# Reading the Y98 Surface of a DUF4325 Protein with a Nanobody

The residue that gave this site its character was a tyrosine on a helix of the target, followed at once by a phenylalanine and then by a short loop with two prolines. Aromatic rings, a polar hydroxyl and a few nearby acids all lay within reach of one binder.

The target was a bacterial DUF4325 domain-containing protein; DUF stands for "domain of unknown function". The binder was a nanobody.

Target sequence: MSTLEVKITDIVGSPSCINPEDGEKVFQVIAEALRAEKSVTIFLGGIEDLTSRFLNSAIGQLYGEFSEEKLKAKLRVTKANQDDLALLKRVVERAKEYFKNPVPFEQASREVLGDFDA

Starting nanobody: DVQLVESGGGVVQPGGSLRLSCVASGYRIRFQVYGWYRQAPGKEREKVAHITASGETSYADSAKGRFTISRDESKNTVYLQMNSLRPEDTAAYYCRADNFSEGKDYWGQGTLVTVSS

Folding the sequences together gives this model.
């Protein structure tokens, strides 16, 4: 058995987790571990700024590459405060919906309103 | 920087087959969904098929049973195998790929498919 703990601030190098580029770094670490059949625990402690854009990139993308069943079984979250956990849950639900019926983002944006920076 | 280039279009008789290809070039970027769309002269662009990174596919009713979308991750290429072609399949066919991280779509220039007797 092997489990990878992913401390998001260590990968980003900052407590500011706001942009998609930093999210992509986190995504790649998680995705490589899941492809290697490892379990992953995401540690959300130490974050001062967290955005849906970052989480879409870091976590939401996973729902386009892995089944919901696999992610439910192999991906856990720990040390999230209540607000960050709520944001993550919204991001995950929007990602699940997008990947079930992936329309162009212009149309998806109108249907889902998946971005908090507006 | 990022370009999607379609190929494989042409003129074919009804009942014929064509295989379209779409190759990403110019910049490596992660795509989660590839799609094929088509636009006939004077009509709106419509979805034909998509395939996700997990391998899940979906087809428009007009394509089911005749068209197959597939991908080759090692070549950054997506394909549309079109069988049993009909005159109403005549259109410019466009490849779409998403960048989910940035919330951005990329489109190719299109490849023409003409089905005429």
């Amino acid at each position: 058995m092997s489990t990878l703990e992913v401390k998001i601030t260590d990968i980003v190098g900052s407590p500011s987790c706001i942009n998609p580029e930093d999210g992509e770094k986190v995504f790649q670490v998680i995705a490589e571990a899941l492809r290697a059949e490892k379990s992953v625990t995401i540690f959300l402690g130490g974050i001062e700024d967290l955005t849906s854009r970052f989480l879409n990139s870091a976590i939401g993308q996973l729902y386009g590459e892995f089944s919901e069943e696999k992610l439910k079984a192999k991906l856990r979250v720990t040390k999230a405060n209540q607000d960050d956990l709520a944001l993550l849950k919204r991001v995950v639900e929007r990602a699940k919906e997008y990947f079930k019926n992936p329309v162009p983002f212009e149309q998806a944006s109108r249907e889902v309103l998946g971005d908090f920076d507006a | 920087d990022v370009q999607l280039v379609e190929s494989g279009g042409g003129v074919v008789q009804p009942g014929g087959s064509l295989r379209l290809s779409c190759v990403a070039s110019g910049y490596r970027i992660r795509f989660q969904v590839y799609g094929w769309y088509r636009q006939a002269p004077g009509k709106e662009r419509e979805k034909v098929a998509h395939i996700t990174a997990s391998g899940e596919t979906s087809y428009a009713d007009s394509a089911k049973g005749r068209f197959t979308i597939s991908r080759d991750e090692s070549k950054n290429t997506v394909y549309l195998q079109m069988n049993s072609l009909r005159p109403e399949d005549t259109a410019a066919y466009y490849c779409r790929a998403d960048n989910f991280s940035e919330g951005k779509d990329y489109w190719g220039q299109g490849t023409l498919v003409t089905v005429s007797s």

Residues are numbered sequentially along each chain. The tyrosine is the target's Y98, its neighbor is F99, and the prolines are P102 and P104.

Structures and outcomes alike were computed, not measured: the effect of each mutation was inferred from how a structure prediction model rated the interface. Each variant was compared with the parent sequence, meaning the best design up to that point.

## The aromatic pocket under CDR3

In the starting design, the binder's F100, in CDR3, sat among the target's N56, G60, Q61, A95, Y98, F99 and F105.

The first variant carried F100D. Once that mutation was made, the binder was predicted to grip the target far more loosely than the parent sequence did, so the parent stayed in place. The model gave no trustworthy placement for D100, so its new contacts could not be read. A likely reason is that a small, charged side chain was a poor substitute for a ring among aromatic neighbors.

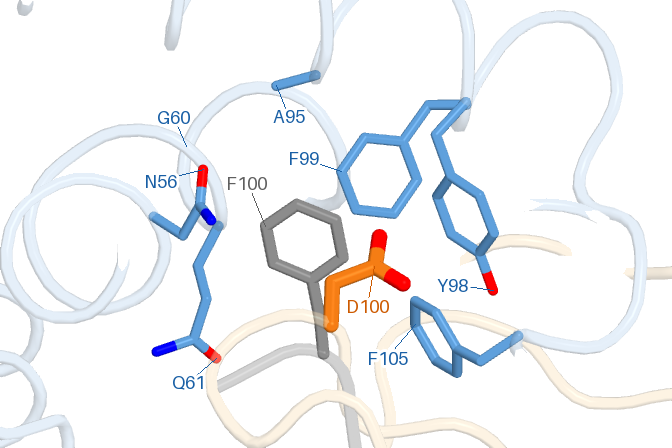
Close-up of F100D laid onto the earlier design's pose, with the old side chain in gray, the new one in orange and target residues N56, G60, Q61, A95, Y98, F99 and F105 in blue. Throughout, dashed lines are the polar contacts of just the one model drawn; the text follows the consensus of the predictions, so the two can differ.

Next came F100R, and the computed verdict was detrimental, again by a wide margin. The parent was kept. Here too the position of the new side chain was unreliable. Arginine is much longer than aspartate and carries the opposite charge, so the inference is that charge itself, of either sign, suited this pocket badly.

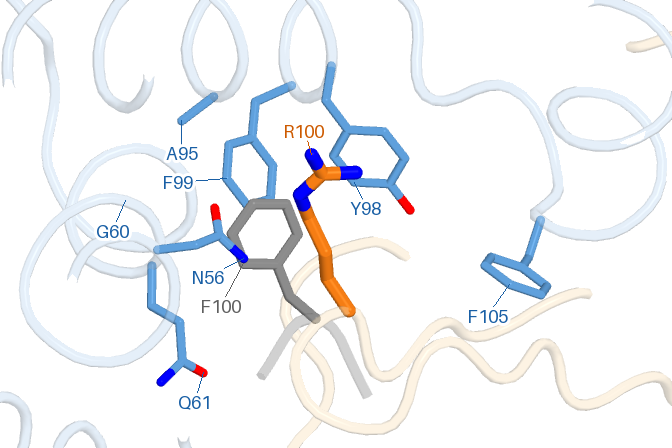
Close-up of F100R with target residues N56, G60, Q61, A95, Y98, F99 and F105.

The third variant combined F100L with D105P, also in CDR3. Owing to the pair, the complex was predicted to weaken greatly, and the parent sequence was unchanged. D105 had rested against the target's P104 and F105, and its side chain had hydrogen-bonded to the backbone of F105. Neither new residue could be placed with confidence. Leucine is greasy but not aromatic, and proline's side chain cannot hydrogen-bond; either loss might have mattered, and the variant could not separate them.

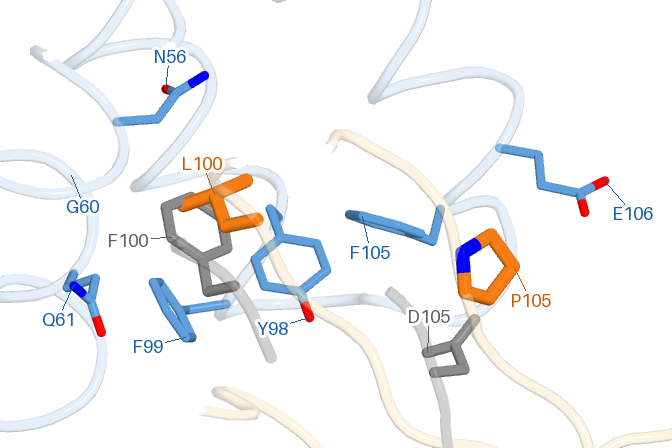
Close-up of F100L and D105P with target residues N56, G60, Q61, Y98, F99, F105 and E106.

R30L and F100W were then made together. Predicted affinity declined from that of the parent, which was retained. W100 kept every neighbor F100 had, added the target's R94 and F116, and hydrogen-bonded to the backbone of N56. In CDR1, however, R30 had formed salt bridges with the target's E24 and E65 and lain against F27, while L30 held no steady contact. The lost charge pairing is a plausible cause, though the larger ring could not be cleared of blame.

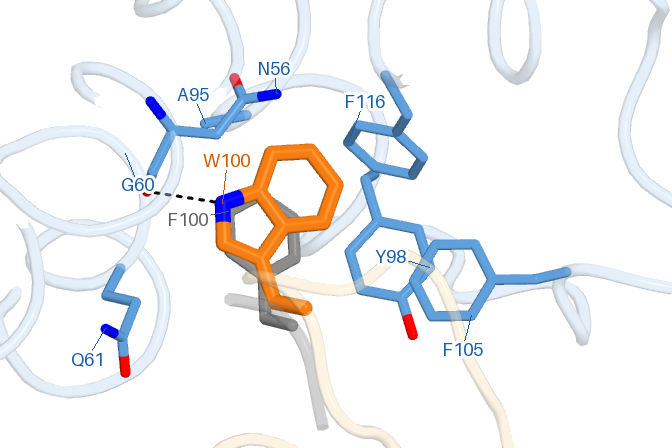
Close-up of F100W with target residues N56, G60, Q61, A95, Y98, F105 and F116.

Another double variant, R96A with F100S, was assessed next, and its binding was predicted to be much weaker than the parent's. The parent carried on. R96, in CDR3, had hydrogen-bonded to the target's Y98 and to the backbone of P102, and had leaned on P104. With both side chains cut short, the model no longer gave a dependable arrangement. The shared loss of size is a reasonable explanation, but not one that can be assigned to either position.

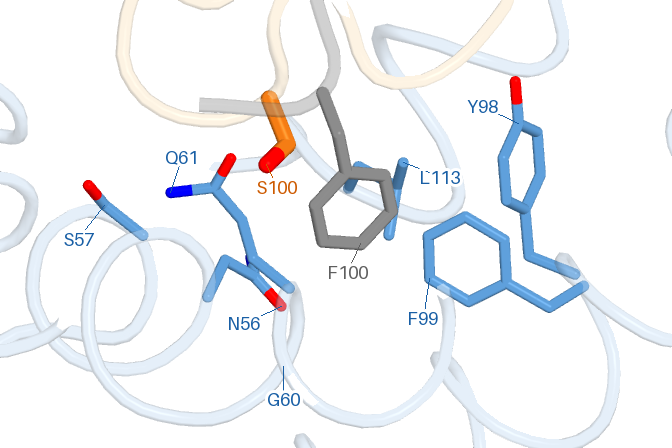
Close-up of F100S with target residues N56, S57, G60, Q61, Y98, F99 and L113.

S54N, in CDR2, was paired with F100Y. The predicted outcome was a more stable complex with the target, and this variant became the new parent. N54 kept what S54 had: a backbone-to-backbone hydrogen bond with the target's G64 and contact with E65. Y100 kept the same seven neighbors as F100, and the binder's V33 newly met Y98. These contacts hardly account for the gain. Tyrosine's hydroxyl may have suited a pocket that was partly polar, but the credit remained shared.

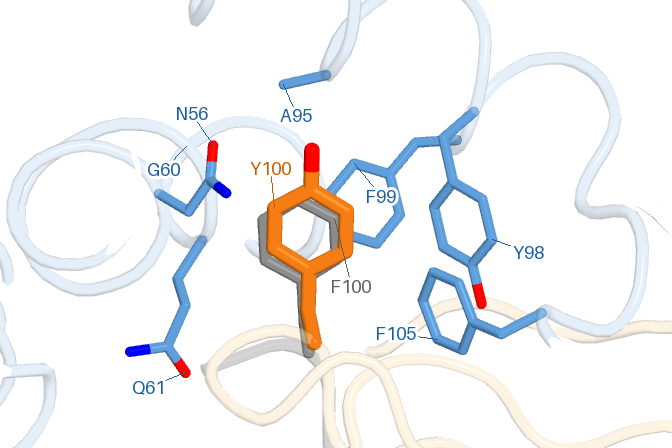
Close-up of F100Y with target residues N56, G60, Q61, A95, Y98, F99 and F105.

## Y98 and the G64 edge

With R96I in place, the binder was predicted to hold the target far more loosely than the parent did, and the mutation was dropped. R96 had hydrogen-bonded to the target's Y98 and touched P104. I96 kept only the proline. Away from the mutation, the binder's R30 lost its salt bridge with E24 and its contact with F27. The simplest inference is that isoleucine, having no polar group, could not answer the tyrosine's hydroxyl.

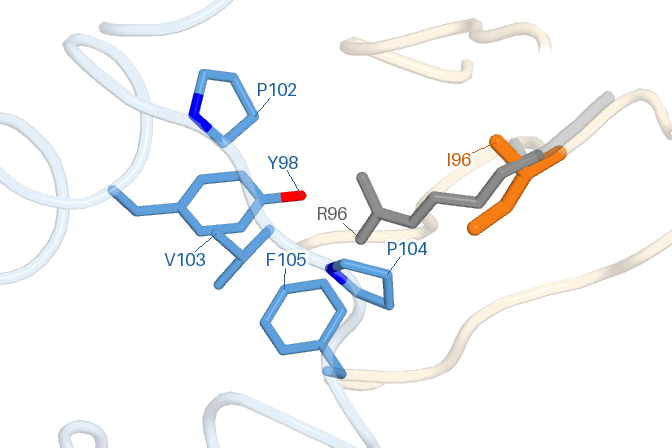
Close-up of R96I with target residues Y98, P102, V103, P104 and F105.

T52S and A53Y, both in CDR2, were judged together, and the computed verdict was detrimental. The parent sequence stood. Position 52 made only marginal contact with the target's G64 and F99, before and after. A53 had paired backbone to backbone with G64; Y53 lost that bond and lay against E65 instead. The binder's K47 also lost a hydrogen bond to N101. Tyrosine's bulk may have fitted poorly here, although the effect of T52S was not tested separately.

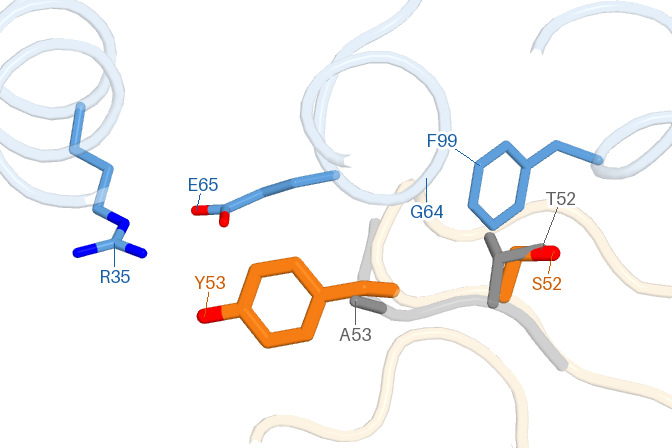
Close-up of A53Y and T52S with target residues R35, G64, E65 and F99.

Q32N, in CDR1, was joined to S101D, in CDR3. Owing to these mutations, the complex was predicted to weaken severely, so neither was carried forward. Q32 had hydrogen-bonded to the target's Q61 and rested on F99, while S101 had hydrogen-bonded to S57 and Q61. The model offered no reliable view of the replacements. The negative charge introduced at position 101 was one suspect, but this variant alone could not convict it.

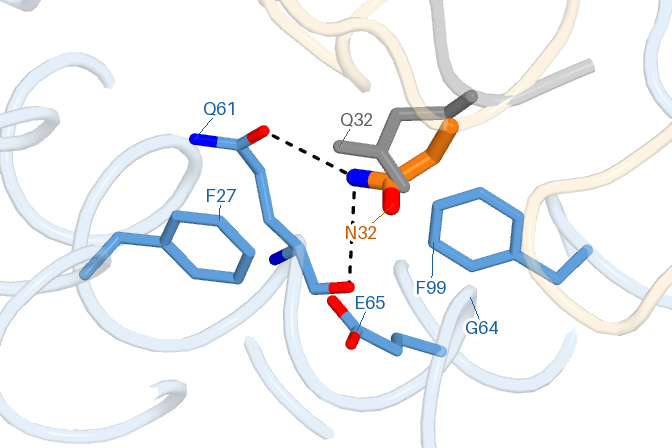
Close-up of Q32N with target residues F27, Q61, G64, E65 and F99.

The following variant was N54W. Its predicted affinity was a decline from the parent, and asparagine was kept. W54 spread over the target's Y63, G64, E65, F66 and S67, a wider footprint than before. Yet position 54 lost its backbone hydrogen bond with G64, as did the neighboring A53. The binder's Q32 gained contacts with G64 and E65, which evidently did not compensate. The likely problem was size: the large ring gained surface while the loop's backbone pairing disappeared.

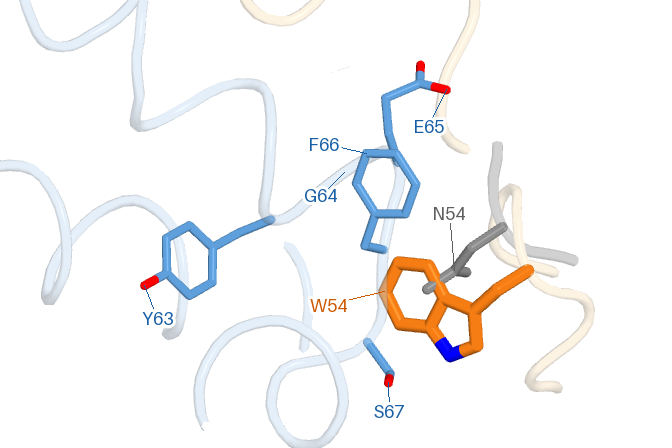
Close-up of N54W with target residues Y63, G64, E65, F66 and S67.

## The pocket again, and the serine beside it

Y100F was assessed as a single mutation, and its binding was predicted to be weaker than the parent's. Y100 stayed. The two side chains had identical neighbors: the target's N56, G60, Q61, A95, Y98, F99 and F105. Because only the hydroxyl differed, this comparison isolated its value at position 100. The listed contacts did not show how it helped, but its polarity is the natural inference.

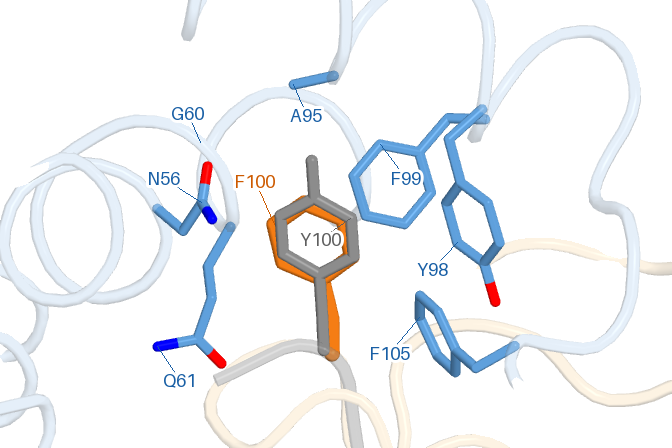
Close-up of Y100F with target residues N56, G60, Q61, A95, Y98, F99 and F105.

S101V was predicted to destabilize the complex with the target, and the parent was kept. S101 had hydrogen-bonded to the target's S57 and Q61. V101 still touched both but could bond to neither, a likely reason for the decline. Other changes accompanied it: the binder's R96 lost its hydrogen bond to Y98, and Y100 lost contact with F105.

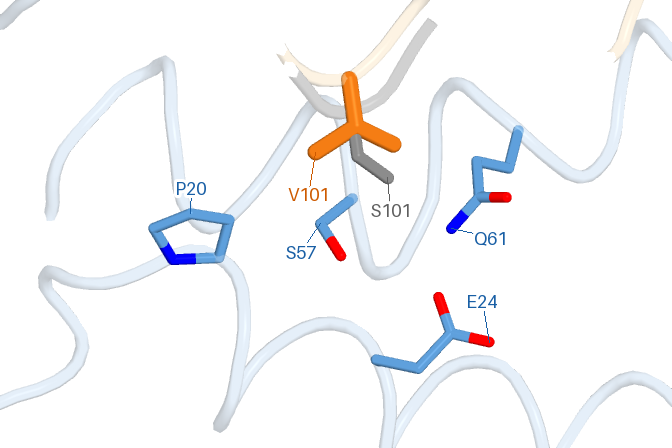
Close-up of S101V with target residues P20, E24, S57 and Q61.

Once R96G and Y100G were made together, the binder was predicted to grip the target far more loosely than the parent did. The parent remained. The mutations removed the arginine that had bonded to the target's Y98 and the tyrosine that had filled the aromatic pocket. No dependable contacts could be read afterward. Glycine has no side chain to replace either, which probably explains the damage, though not how it was divided.

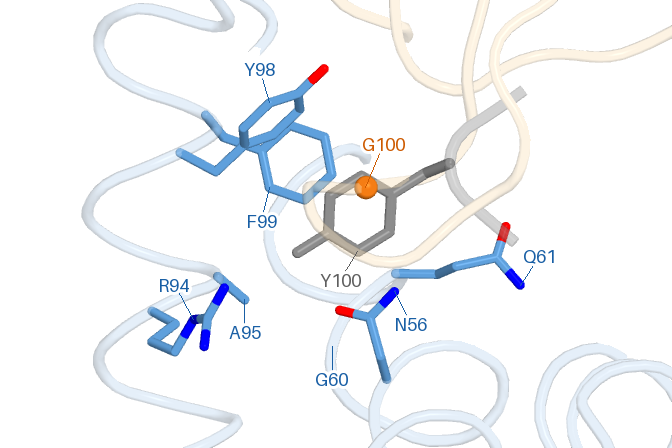
Close-up of Y100G with target residues N56, G60, Q61, R94, A95, Y98 and F99.

D98G and S101N came as a pair, and the computed verdict was inconsequential: about level with the parent, which stayed as it was. The binder's D98 had hydrogen-bonded to the target's Y98, while G98 held nothing steadily. N101, on the other hand, kept the bonds to S57 and Q61 and added one to E24. One reading is that the new polar contacts offset the lost one, but the separate effects were not tested.

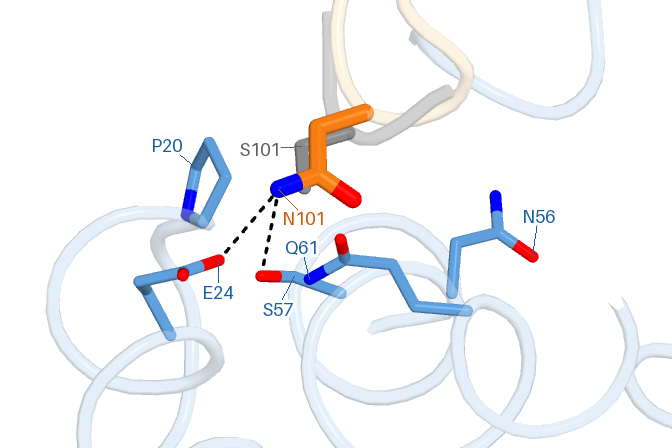
Close-up of S101N with target residues P20, E24, N56, S57 and Q61.

## CDR1 and the outer edges

Q32N returned, this time alone. Owing to it, the complex was predicted to strengthen, and N32 entered the parent sequence. The same mutation combined with S101D had been far worse against the same parent, so the aspartate was evidently the harmful partner there. N32 kept the hydrogen bond to the target's Q61 and the contact with F99, while V33 lost its contact with Y98. The contacts do not explain the gain; a shorter side chain with the same amide may simply have fitted better.

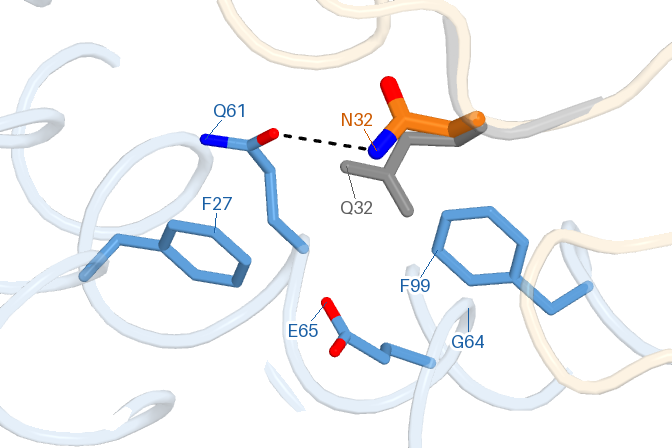
Close-up of Q32N with target residues F27, Q61, G64, E65 and F99.

For S101Q with D105K, predicted affinity fell far below the parent's, and both mutations were set aside. Q101 kept the bond to the target's S57 and added contact with P20, including a hydrogen bond to its backbone. K105 fared differently. D105 had touched P104 and F105 and hydrogen-bonded to the backbones of F105 and E106; lysine lost all of this and came only marginally near A108. The whole pose shifted too. Losing the aspartate's bonds is a likely contributor, despite lysine's charge being opposite to that of E106.

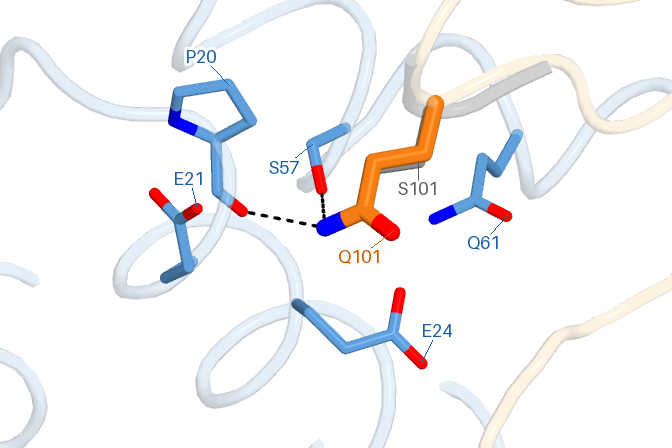
Close-up of S101Q with target residues P20, E21, E24, S57 and Q61.

T52V and E102L were assessed together, and binding was predicted to be stronger than the parent's. This variant became the parent. V52 settled against the target's G64, where T52 had made only marginal contact. L102 stayed against P20, as E102 had, but without a charge. The binder's N54 also gained a side-chain hydrogen bond to the backbone of F66, while A53 lost its backbone bond with G64. Nonpolar side chains probably suited these two spots, though the pair's credit could not be split.

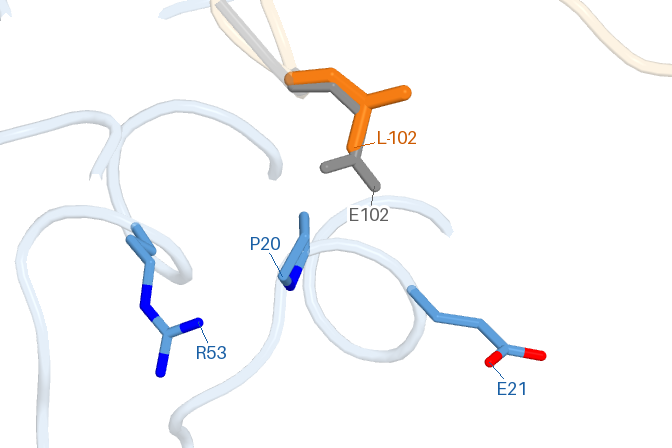
Close-up of E102L with target residues P20, E21 and R53.

D98A and K104F were predicted to destabilize the complex severely, and the parent was left alone. A98 lost the hydrogen bond to the target's Y98, and position 104 only skirted F105 before and after. N32 also lost its bond to Q61. The missing acid may have contributed, but D98G had lost the same bond without a net penalty when paired with S101N. The contacts therefore leave the size of this drop partly unexplained.

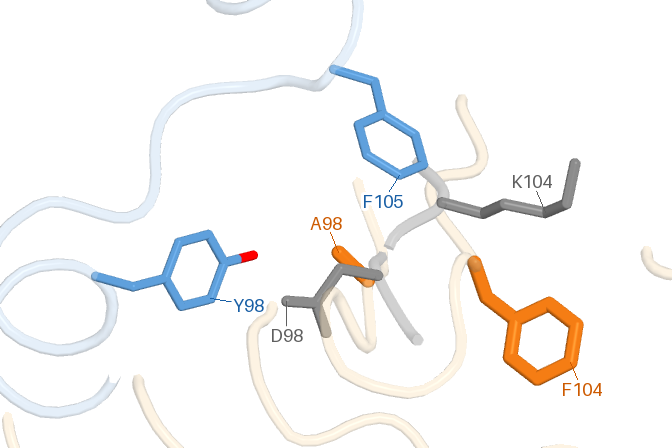
Close-up of D98A and K104F with target residues Y98 and F105.

With V52S and D105W, the binder was predicted to grip the target far more loosely than the parent did, and neither mutation was kept. S52 gave up its contact with the target's G64 for a hydrogen bond to the backbone of F99. W105 touched F105 and E106 but lost P104 and both backbone hydrogen bonds. Elsewhere, R96 lost its bond to Y98. Tryptophan could not reproduce the aspartate's polar role, a plausible reason, though V52S may have contributed.

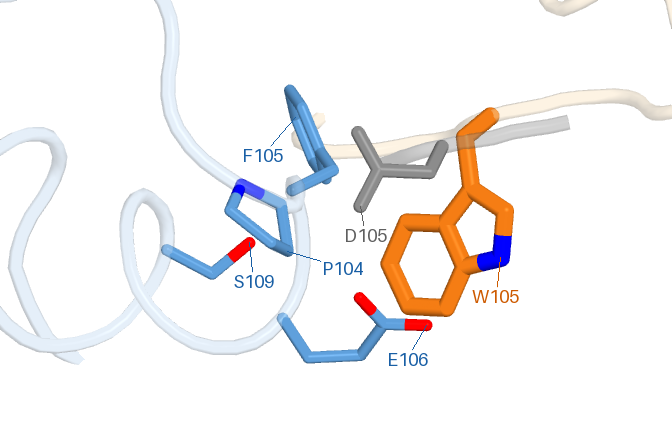
Close-up of D105W with target residues P104, F105, E106 and S109.

## The complex as a whole

The best design overall was therefore the T52V, E102L variant, which also carried Q32N, S54N and F100Y. It was predicted to bind far better than the starting nanobody, with a confidently modelled interface.

Final nanobody: DVQLVESGGGVVQPGGSLRLSCVASGYRIRFNVYGWYRQAPGKEREKVAHIVANGETSYADSAKGRFTISRDESKNTVYLQMNSLRPEDTAAYYCRADNYSLGKDYWGQGTLVTVSS

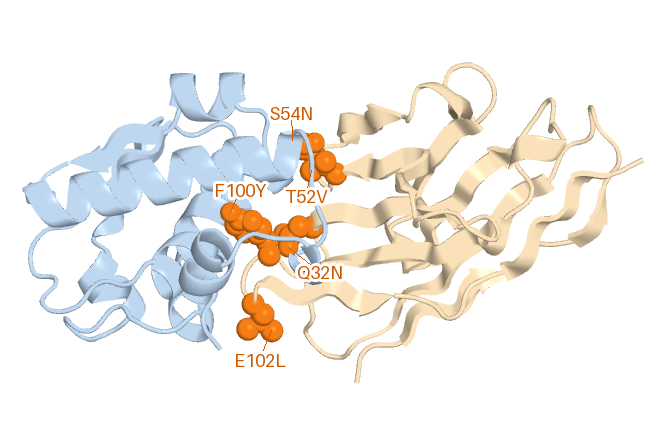
The whole final complex, with the target in pale blue, the binder in pale orange and the side chains that differ from the start shown as orange spheres.

## What this target wants from a binder

The predictions favor an aromatic side chain with a hydroxyl at binder position 100, set among the target's N56, Q61, Y98, F99 and F105. Tyrosine beat phenylalanine in a direct comparison. Charged residues there were strongly disfavored, and the leucine, serine and glycine variants also failed, though each carried a second mutation.

Around that anchor, polar partners mattered. R96 is best kept for Y98: isoleucine alone was costly. Position 101 favors a small, polar, uncharged side chain facing S57 and Q61; serine served well, asparagine was tolerated alongside D98G, and valine and aspartate were disfavored. At position 32, asparagine was preferred to glutamine. D105 looks worth keeping for its bonds to the backbones of F105 and E106, since proline, lysine and tryptophan all accompanied large losses, always with a partner mutation. R30, facing E24, and D98, facing Y98, also seem useful, on less certain evidence.

Along the edges, the predictions favor modest side chains: asparagine rather than tryptophan at position 54, and probably valine at 52 and leucine at 102, which were gained together. Bulk near G64 is best avoided, even when it covers more surface. Whether any of these designs truly binds is unknown.